# Reading a helical binder's interface with a GTA-gp10 family protein

A phenylalanine juts from one of the target's helices, with a short loop just before it and an aspartate just after. The target is a GTA-gp10 family protein from Dethiosulfovibrionaceae, possibly a single domain of it, and the binder is an 80-residue miniprotein.

Target sequence: MEIKLNGKEYAVRYPINSIRLLERQLGRSVFGIFKDIETGNVSFDLMVSVIWAGIIHSNHALTVEAVSQWLEAVHNIAEVFAGCAREFSEACTSRLGVSDKESEPEKN

Starting binder: SEDEEGYQNLKLLQKLLRQVAEPYGESDEIREMLRELKRLLRKYREQGGKFTEEELKDVKKLNKRVWLYIFEVIRKAREQ

The two are predicted to dock like this:
């Protein structure tokens, strides 16, 4: 999918390197980030960072601060983030084997 | 500060709810969430830029409620 920020179209993708950068940006495990999105425990910092990580692959000079400022002009921030969150969740599932269910059956 | 972060979060949530209401309509759920949001913003202002500990918990609870609502609305819209 694509999003438009600051007059530019960005493909939203979460290769493993972007997930690594997201972890460093937030100082948190990808598993915790995934769970917070899933449960609605979304902060402003988490929202901006996830969007930033979704487009960093196209331009490594992009900053969280720039993305934050650009979001002030976005017509529907919720749609931008929800799209990024969906792409992030799908990438976590497919690339890392992260389940949206830690409650999947486990044998002790 | 935790108080100022809570205030800024409420302002963001207010903006998000208004943006969602434009294309999808203002449901009773949105009205309830906006009412609670306005109550908390009023408390912050009346208390000189502070929340009580209970009000900070209410901010976090409202935040989860708003985001789960937003995700569900957008998910349903994409199914149609």
């Amino acid at each position: 999918m694509e999003i438009k920020l600051n007059g530019k179209e960005y493909a939203v993708r979460y290769p493993i390197n972007s997930i690594r950068l997201l972890e460093r940006q937030l100082g948190r495990s990808v598993f915790g980030i995934f769970k917070d999105i899933e449960t609605g425990n979304v902060s402003f910092d988490l929202m901006v960072s996830v969007i930033w990580a979704g487009i960093i692959h196209s331009n490594h000079a992009l900053t969280v601060e720039a993305v934050s400022q650009w979001l002030e002009a976005v017509h529907n921030i919720a749609e931008v983030f929800a799209g990024c969150a969906r792409e992030f969740s799908e990438a976590c599932t497919s690339r890392l084997g992260v389940s949206d269910k830690e409650s999947e059956p486990e044998k002790n | 500060s935790e108080d100022e972060e809570g205030y800024q979060n409420l302002k963001l949530l207010q903006k998000l709810l208004r943006q969602v209401a434009e294309p999808y309509g203002e449901s009773d759920e949105i009205r309830e969430m906006l009412r609670e949001l306005k109550r908390l913003l009023r408390k912050y202002r009346e208390q000189g830029g502070k929340f009580t500990e209970e009000e900070l918990k209410d901010v976090k609870k409202l935040n989860k409620r708003v985001w789960l609502y937003i995700f569900e609305v957008i998910r349903k819209a994409r199914e149609q």

Every structure and outcome here is a computer prediction, untested at the bench.

That phenylalanine is the target's Phe44. The binder's first helix runs past it toward the target's Val74–Asn76 loop, while its third helix lies across the target's Gly40–Val42 loop and the helix bearing Phe81. Each mutant is compared with the parent sequence, meaning the best design so far. Mutations always refer to the binder.

## Q19Y and L68A

Problem: What are Q19Y and L68A likely to do to binding?

Solution: Likely diminish it greatly. In the parent sequence, Gln19 hydrogen-bonds to the backbone of target Val74, His75 and Ile77, and Leu68 rests against target Thr39 and Gly40. Tyrosine lacks glutamine's amide, and alanine has less reach than leucine. The mutant cannot be placed reliably, so either loss could be responsible.

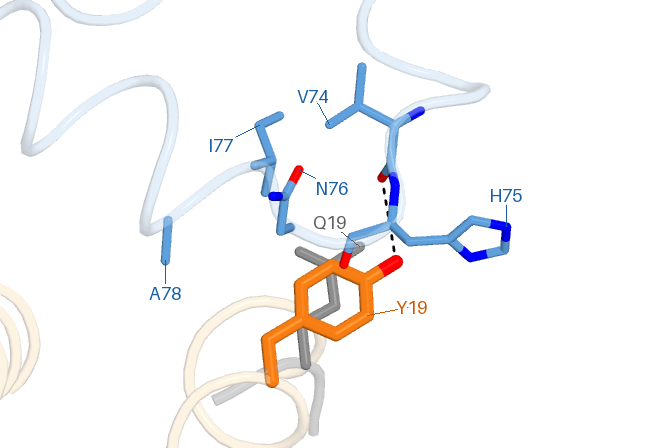
Q19Y beside target Val74 to Ala78, with the old side chain gray, the new one orange and target residues blue. Each close-up shows one of several predicted models, with close polar atoms joined by dashes; a bond that most other predictions lack is treated as absent in the text.

## L12Y and F71L

Problem: A colleague expects the L12Y, F71L mutant to bind more poorly than the parent sequence. Do the predictions agree?

Solution: Yes, by a wide margin. Binder Leu12 sits against target Phe44 and Met47, and binder Phe71 against Ile37, Val42, Phe81 and Ala82. No dependable complex emerges. Tyrosine may crowd the first hydrophobic patch, or leucine may underfill the second.

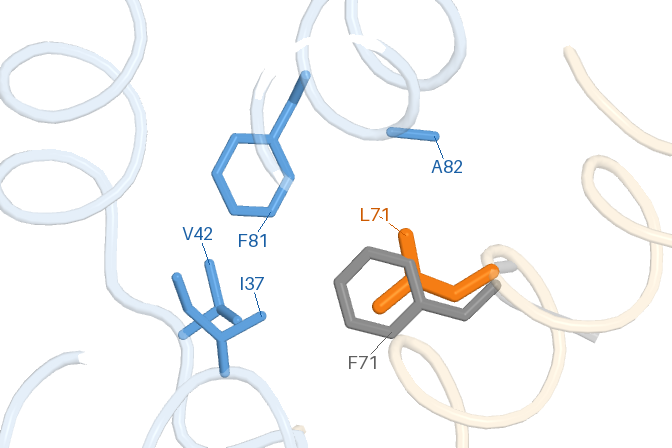
F71L with target Ile37, Val42, Phe81 and Ala82.

## Q19G and N63Q

Problem: Would Q19G with N63Q hurt the binder's predicted grip?

Solution: Yes, it should weaken binding. Gly19 loses the hydrogen bonds to the target backbone and only grazes Asn76. On the third helix, Asn63 hydrogen-bonds to the backbone of target Val42, whereas the longer Gln63 merely leans on that residue. An amide's reach seems to matter, though the mutations' effects cannot be separated.

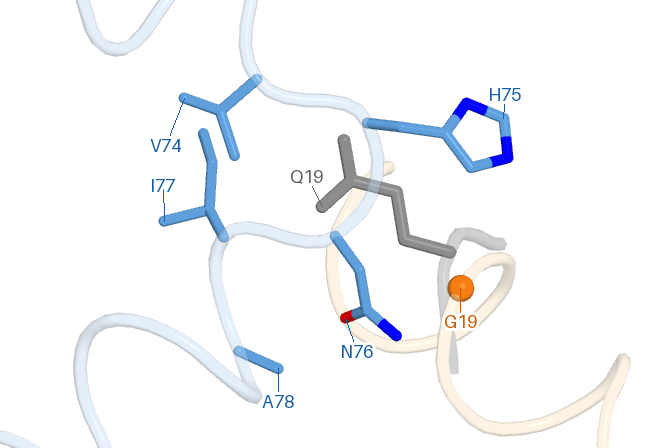
Q19G with target Val74 to Ala78.

## F71V and I74R

Problem: Do F71V and I74R sacrifice predicted binding strength?

Solution: Yes, a great deal of it, and the binder's position becomes uncertain. Valine removes the ring at position 71, while arginine puts a charge where binder Ile74 covers target Ala78, Glu79 and Ala82. Despite the nearby glutamate, this stretch probably prefers hydrophobic cover.

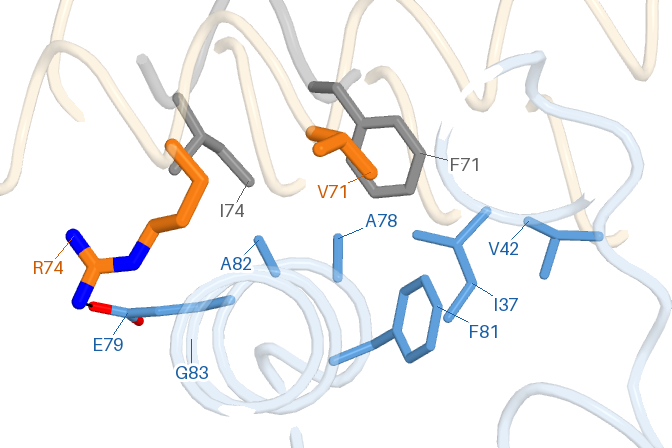
F71V and I74R with target residues including Ile37, Val42, Ala78, Glu79, Phe81 and Ala82.

## Q8K and N9D

Problem: What are Q8K and N9D likely to do to binding?

Solution: Likely enhance it greatly. On the first helix, Gln8 makes no lasting contact and Asn9 only brushes target Phe44. Now Lys8 lies along Phe44 and forms a salt bridge with Asp45, while Asp9 meets Ser43 and hydrogen-bonds to the Phe44 backbone. Lysine suits this spot, with a greasy stem for the ring and a charged tip for the acid.

The gains appear to outweigh lost contacts between binder Gln19 and target Asn76, and binder Ile70 and target Ala78. The mutations share the credit, and both enter the parent sequence.

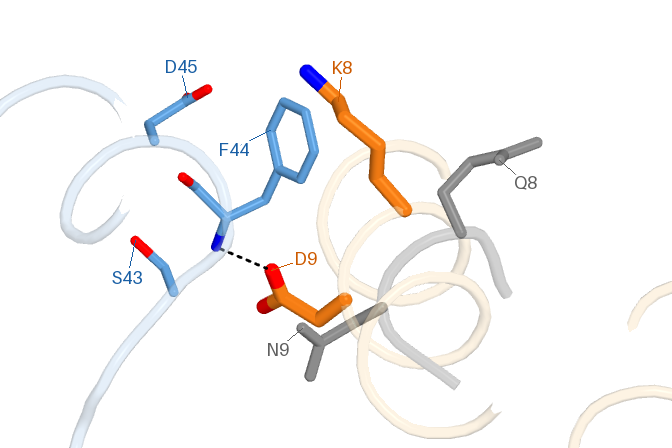
N9D and Q8K with target Ser43, Phe44 and Asp45.

## K8W and N63L

Problem: Is my colleague right to expect poorer binding from K8W with N63L?

Solution: Yes, the prediction is far poorer, with no trustworthy placement. Tryptophan cannot reproduce Lys8's salt bridge to target Asp45, and leucine cannot supply Asn63's hydrogen bond to target Val42. Added hydrophobic surface seems a poor exchange for these polar partnerships.

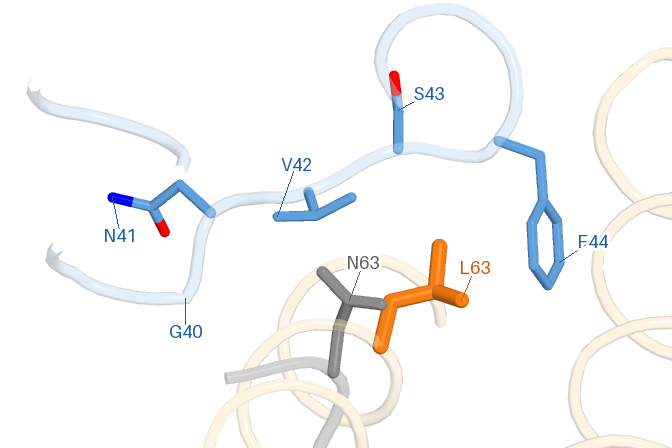
N63L with target Gly40 to Phe44.

## K15Y and I74Q

Problem: Would K15Y and I74Q loosen the modelled grip?

Solution: Yes, severely. Binder Lys15 lies against target Ile77 and hydrogen-bonds to the Glu72 backbone, a job a rigid tyrosine may do badly. Gln74 brings a polar group to the surface around target Ala78 and Ala82. These remain inferences, since the mutant's complex is too uncertain to read.

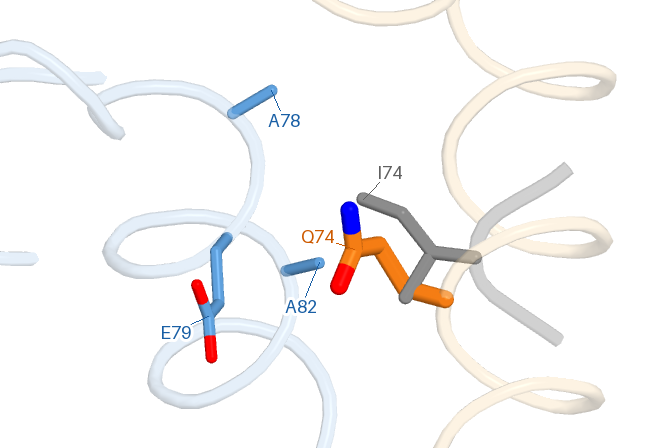
I74Q with target Ala78, Glu79 and Ala82.

## P23K and E26D

Problem: Do P23K and E26D cost any predicted strength?

Solution: No, predicted strength improves. Pro23 has no persistent target contact, but Lys23 forms a salt bridge with target Glu79. Binder Tyr24, already hydrogen-bonded to that glutamate, now nestles against it too. Loop position 26 stays out of contact, so the lysine is the likelier cause, although it is not tested alone. Both mutations are kept.

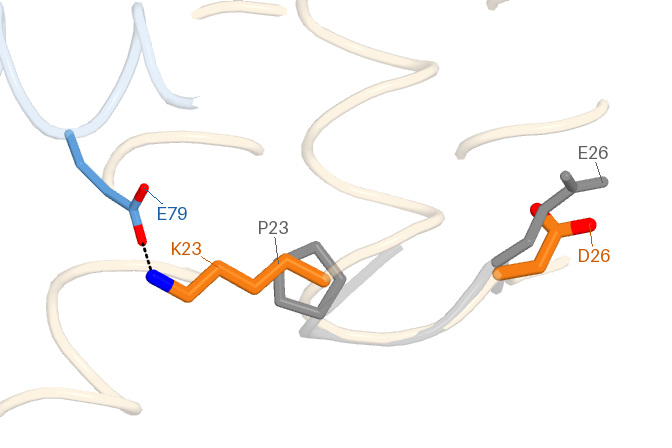
P23K and E26D with target Glu79.

## Q14E and L41I

Problem: What are Q14E and L41I likely to do to binding?

Solution: Likely nothing much. Q14E adds a charge to the first helix and L41I reshapes a hydrophobic side chain in the second, but neither position engages the target before or after. The parent sequence stays as it is.

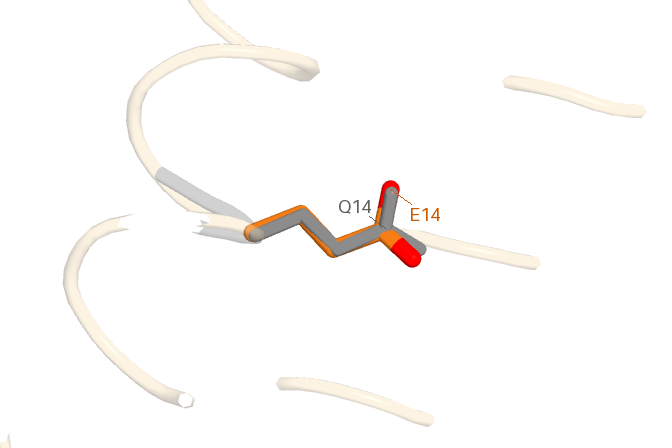
Q14E, with no target residue near enough to draw.

## D9S and Y24K

Problem: My colleague thinks D9S with Y24K binds more poorly than the parent sequence. Is that the prediction?

Solution: Yes, far more poorly. Ser9 gives up the contacts with target Ser43 and Phe44, and Lys24 scarcely reaches Glu79, which Tyr24 hydrogen-bonds. Binder Lys23 turns toward target His75 and Asn76, and both it and Lys8 lose their salt bridges. A positive charge near an acid does not guarantee a pairing.

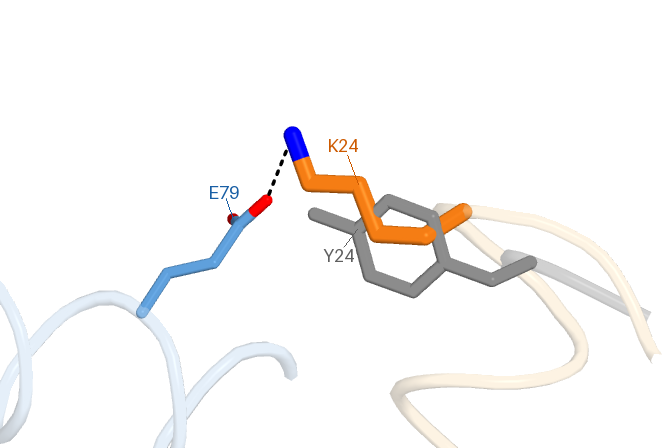
Y24K with target Glu79.

## L37V and K76E

Problem: Would L37V and K76E hurt the predicted grip?

Solution: No, they should improve it. Valine shortens a side chain in the binder's second helix, and glutamate reverses a charge in its third. Neither position holds a contact with the target in either design, so the contacts do not explain the gain. Both mutations join the parent sequence.

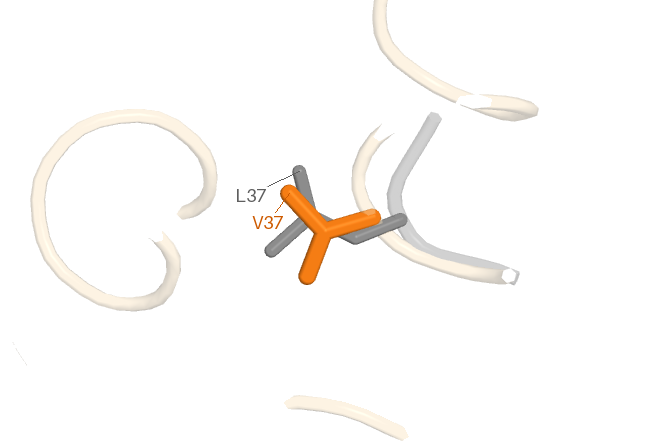
L37V, with no target residue within drawing range.

## Q19V and N63M

Problem: Do Q19V and N63M sacrifice modelled binding strength?

Solution: Yes, heavily. Val19 still touches target His75, and Met63 spreads over Asn41, Val42 and Ser43, but the backbone hydrogen bonds from both positions vanish. Binder Lys15 gains one to target Val74, while Lys8 loses its bridge to Asp45. Simply touching these loops appears less useful than bonding to their backbones.

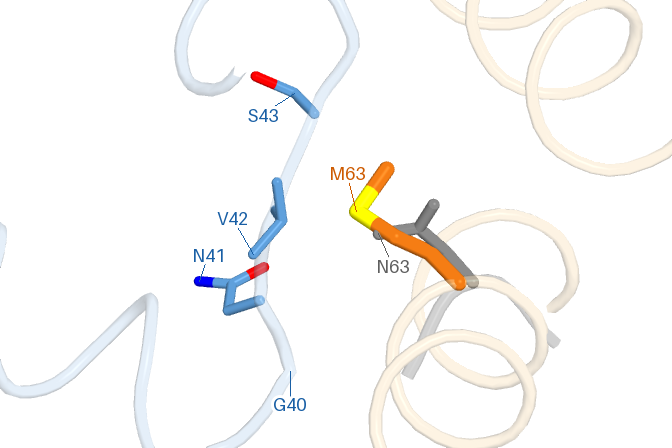
N63M with target Gly40 to Ser43.

## L12M and I74A

Problem: What are L12M and I74A likely to do to binding?

Solution: Likely diminish it sharply. Met12 keeps target Phe44 but loses Met47, and Ala74 retains only a faint touch on Ala82. Binder Ile70 picks up target Ala78, and Phe71 gains Ile37 and Ala85, yet Lys8 leaves Phe44 and Asp45, and Asp9 leaves Ser43. Side-chain shape and size seem to count along with hydrophobicity.

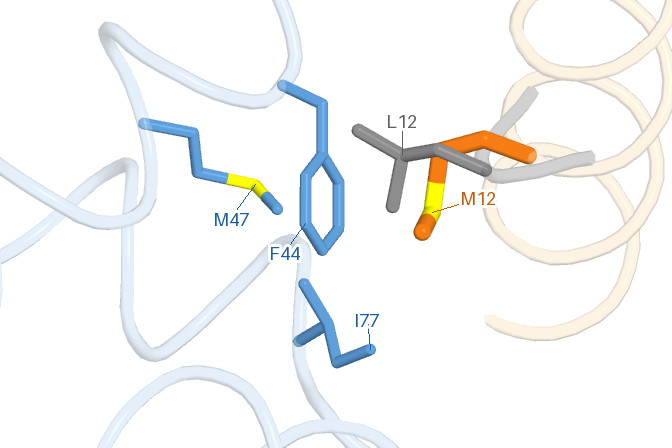
L12M with target Phe44, Met47 and Ile77.

## K64R and L68R

Problem: Is my colleague correct to predict weaker binding for K64R with L68R?

Solution: No, predicted binding is comparable. Arg64 lies against target Gly40 and Asn41 just as lysine does. Arg68 trades leucine's contact with Thr39 and Gly40 for a hydrogen bond to the Thr39 backbone, apparently an even exchange. Neither mutation is carried forward.

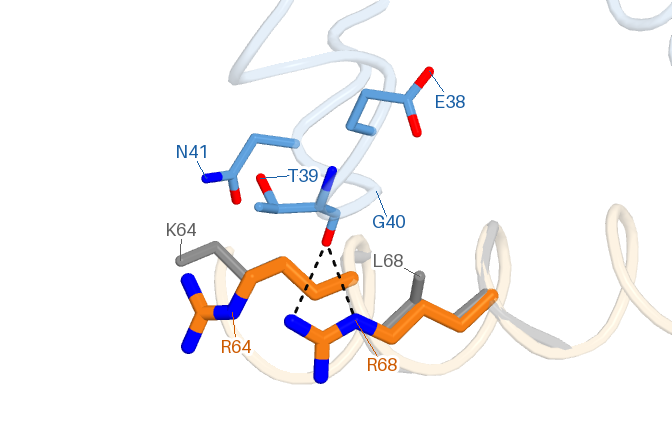
K64R and L68R with target Glu38 to Asn41.

## K8P and K50R

Problem: Would K8P and K50R hurt the computed grip?

Solution: Yes, binding should weaken greatly. Pro8 loses lysine's hold on target Phe44 and Asp45, and proline may also distort the first helix. K50R is a conservative swap in a binder loop that stays clear of the target, making position 8 the stronger suspect.

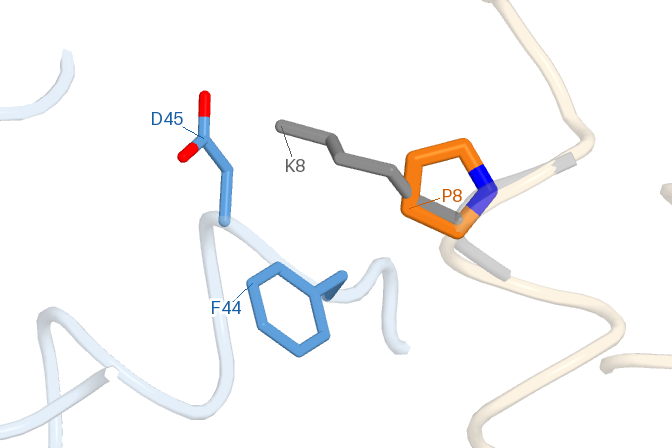
K8P with target Phe44 and Asp45.

## Q19R and K23V

Problem: Do Q19R and K23V sacrifice predicted strength?

Solution: Yes, the predicted loss is large. Arg19 touches target His75 and Asn76 and takes over the salt bridge to Glu79, which Val23 hardly reaches. However, Gln19's backbone hydrogen bonds disappear, as does Lys8's bridge to target Asp45. The new bridge, and a hydrogen bond from Lys15 to target Val74, apparently cannot compensate.

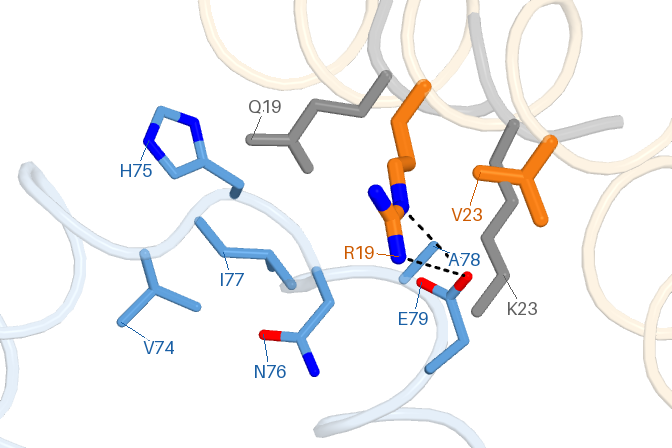
Q19R and K23V with target Val74 to Glu79.

## What the target asks of a binder

The best design carries Q8K, N9D, P23K, E26D, L37V and K76E. It has a confidently modelled interface and is predicted to bind far better than the start.

Final binder: SEDEEGYKDLKLLQKLLRQVAEKYGDSDEIREMLREVKRLLRKYREQGGKFTEEELKDVKKLNKRVWLYIFEVIREAREQ

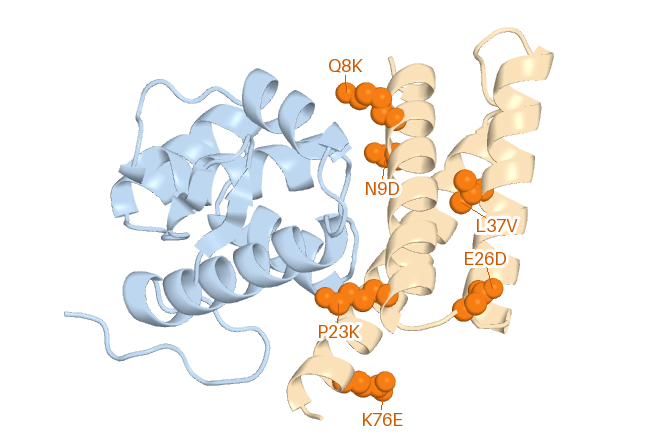
The final complex, with the target pale blue, the binder pale orange and side chains that differ from the start as orange spheres.

The predictions favor a well-fitted hydrophobic center: binder Leu12 against target Phe44 and Met47, Phe71 against Phe81 and Ala82, and Ile74 across Ala78, Glu79 and Ala82. Binder Leu16 and Trp67 also contribute contacts, but neither is varied.

Around that center, they favor polar groups that reach the target's backbone: Asp9 to Phe44, Lys15 to Glu72, Gln19 to Val74, His75 and Ile77, and Asn63 to Val42. They also favor binder Lys8 for target Asp45, and Lys23 with Tyr24 for target Glu79. Binder positions 64 and 68 tolerate arginine together.

The changes to avoid, on these predictions, are replacing the amides at binder positions 19 and 63, reshaping Leu12, shrinking Phe71, making position 74 small or polar, and giving up the lysines that pair with the target's acids. Because every mutant carries a pair of mutations, the advice is firmest where several substitutions point the same way, as at binder positions 19, 63 and 74.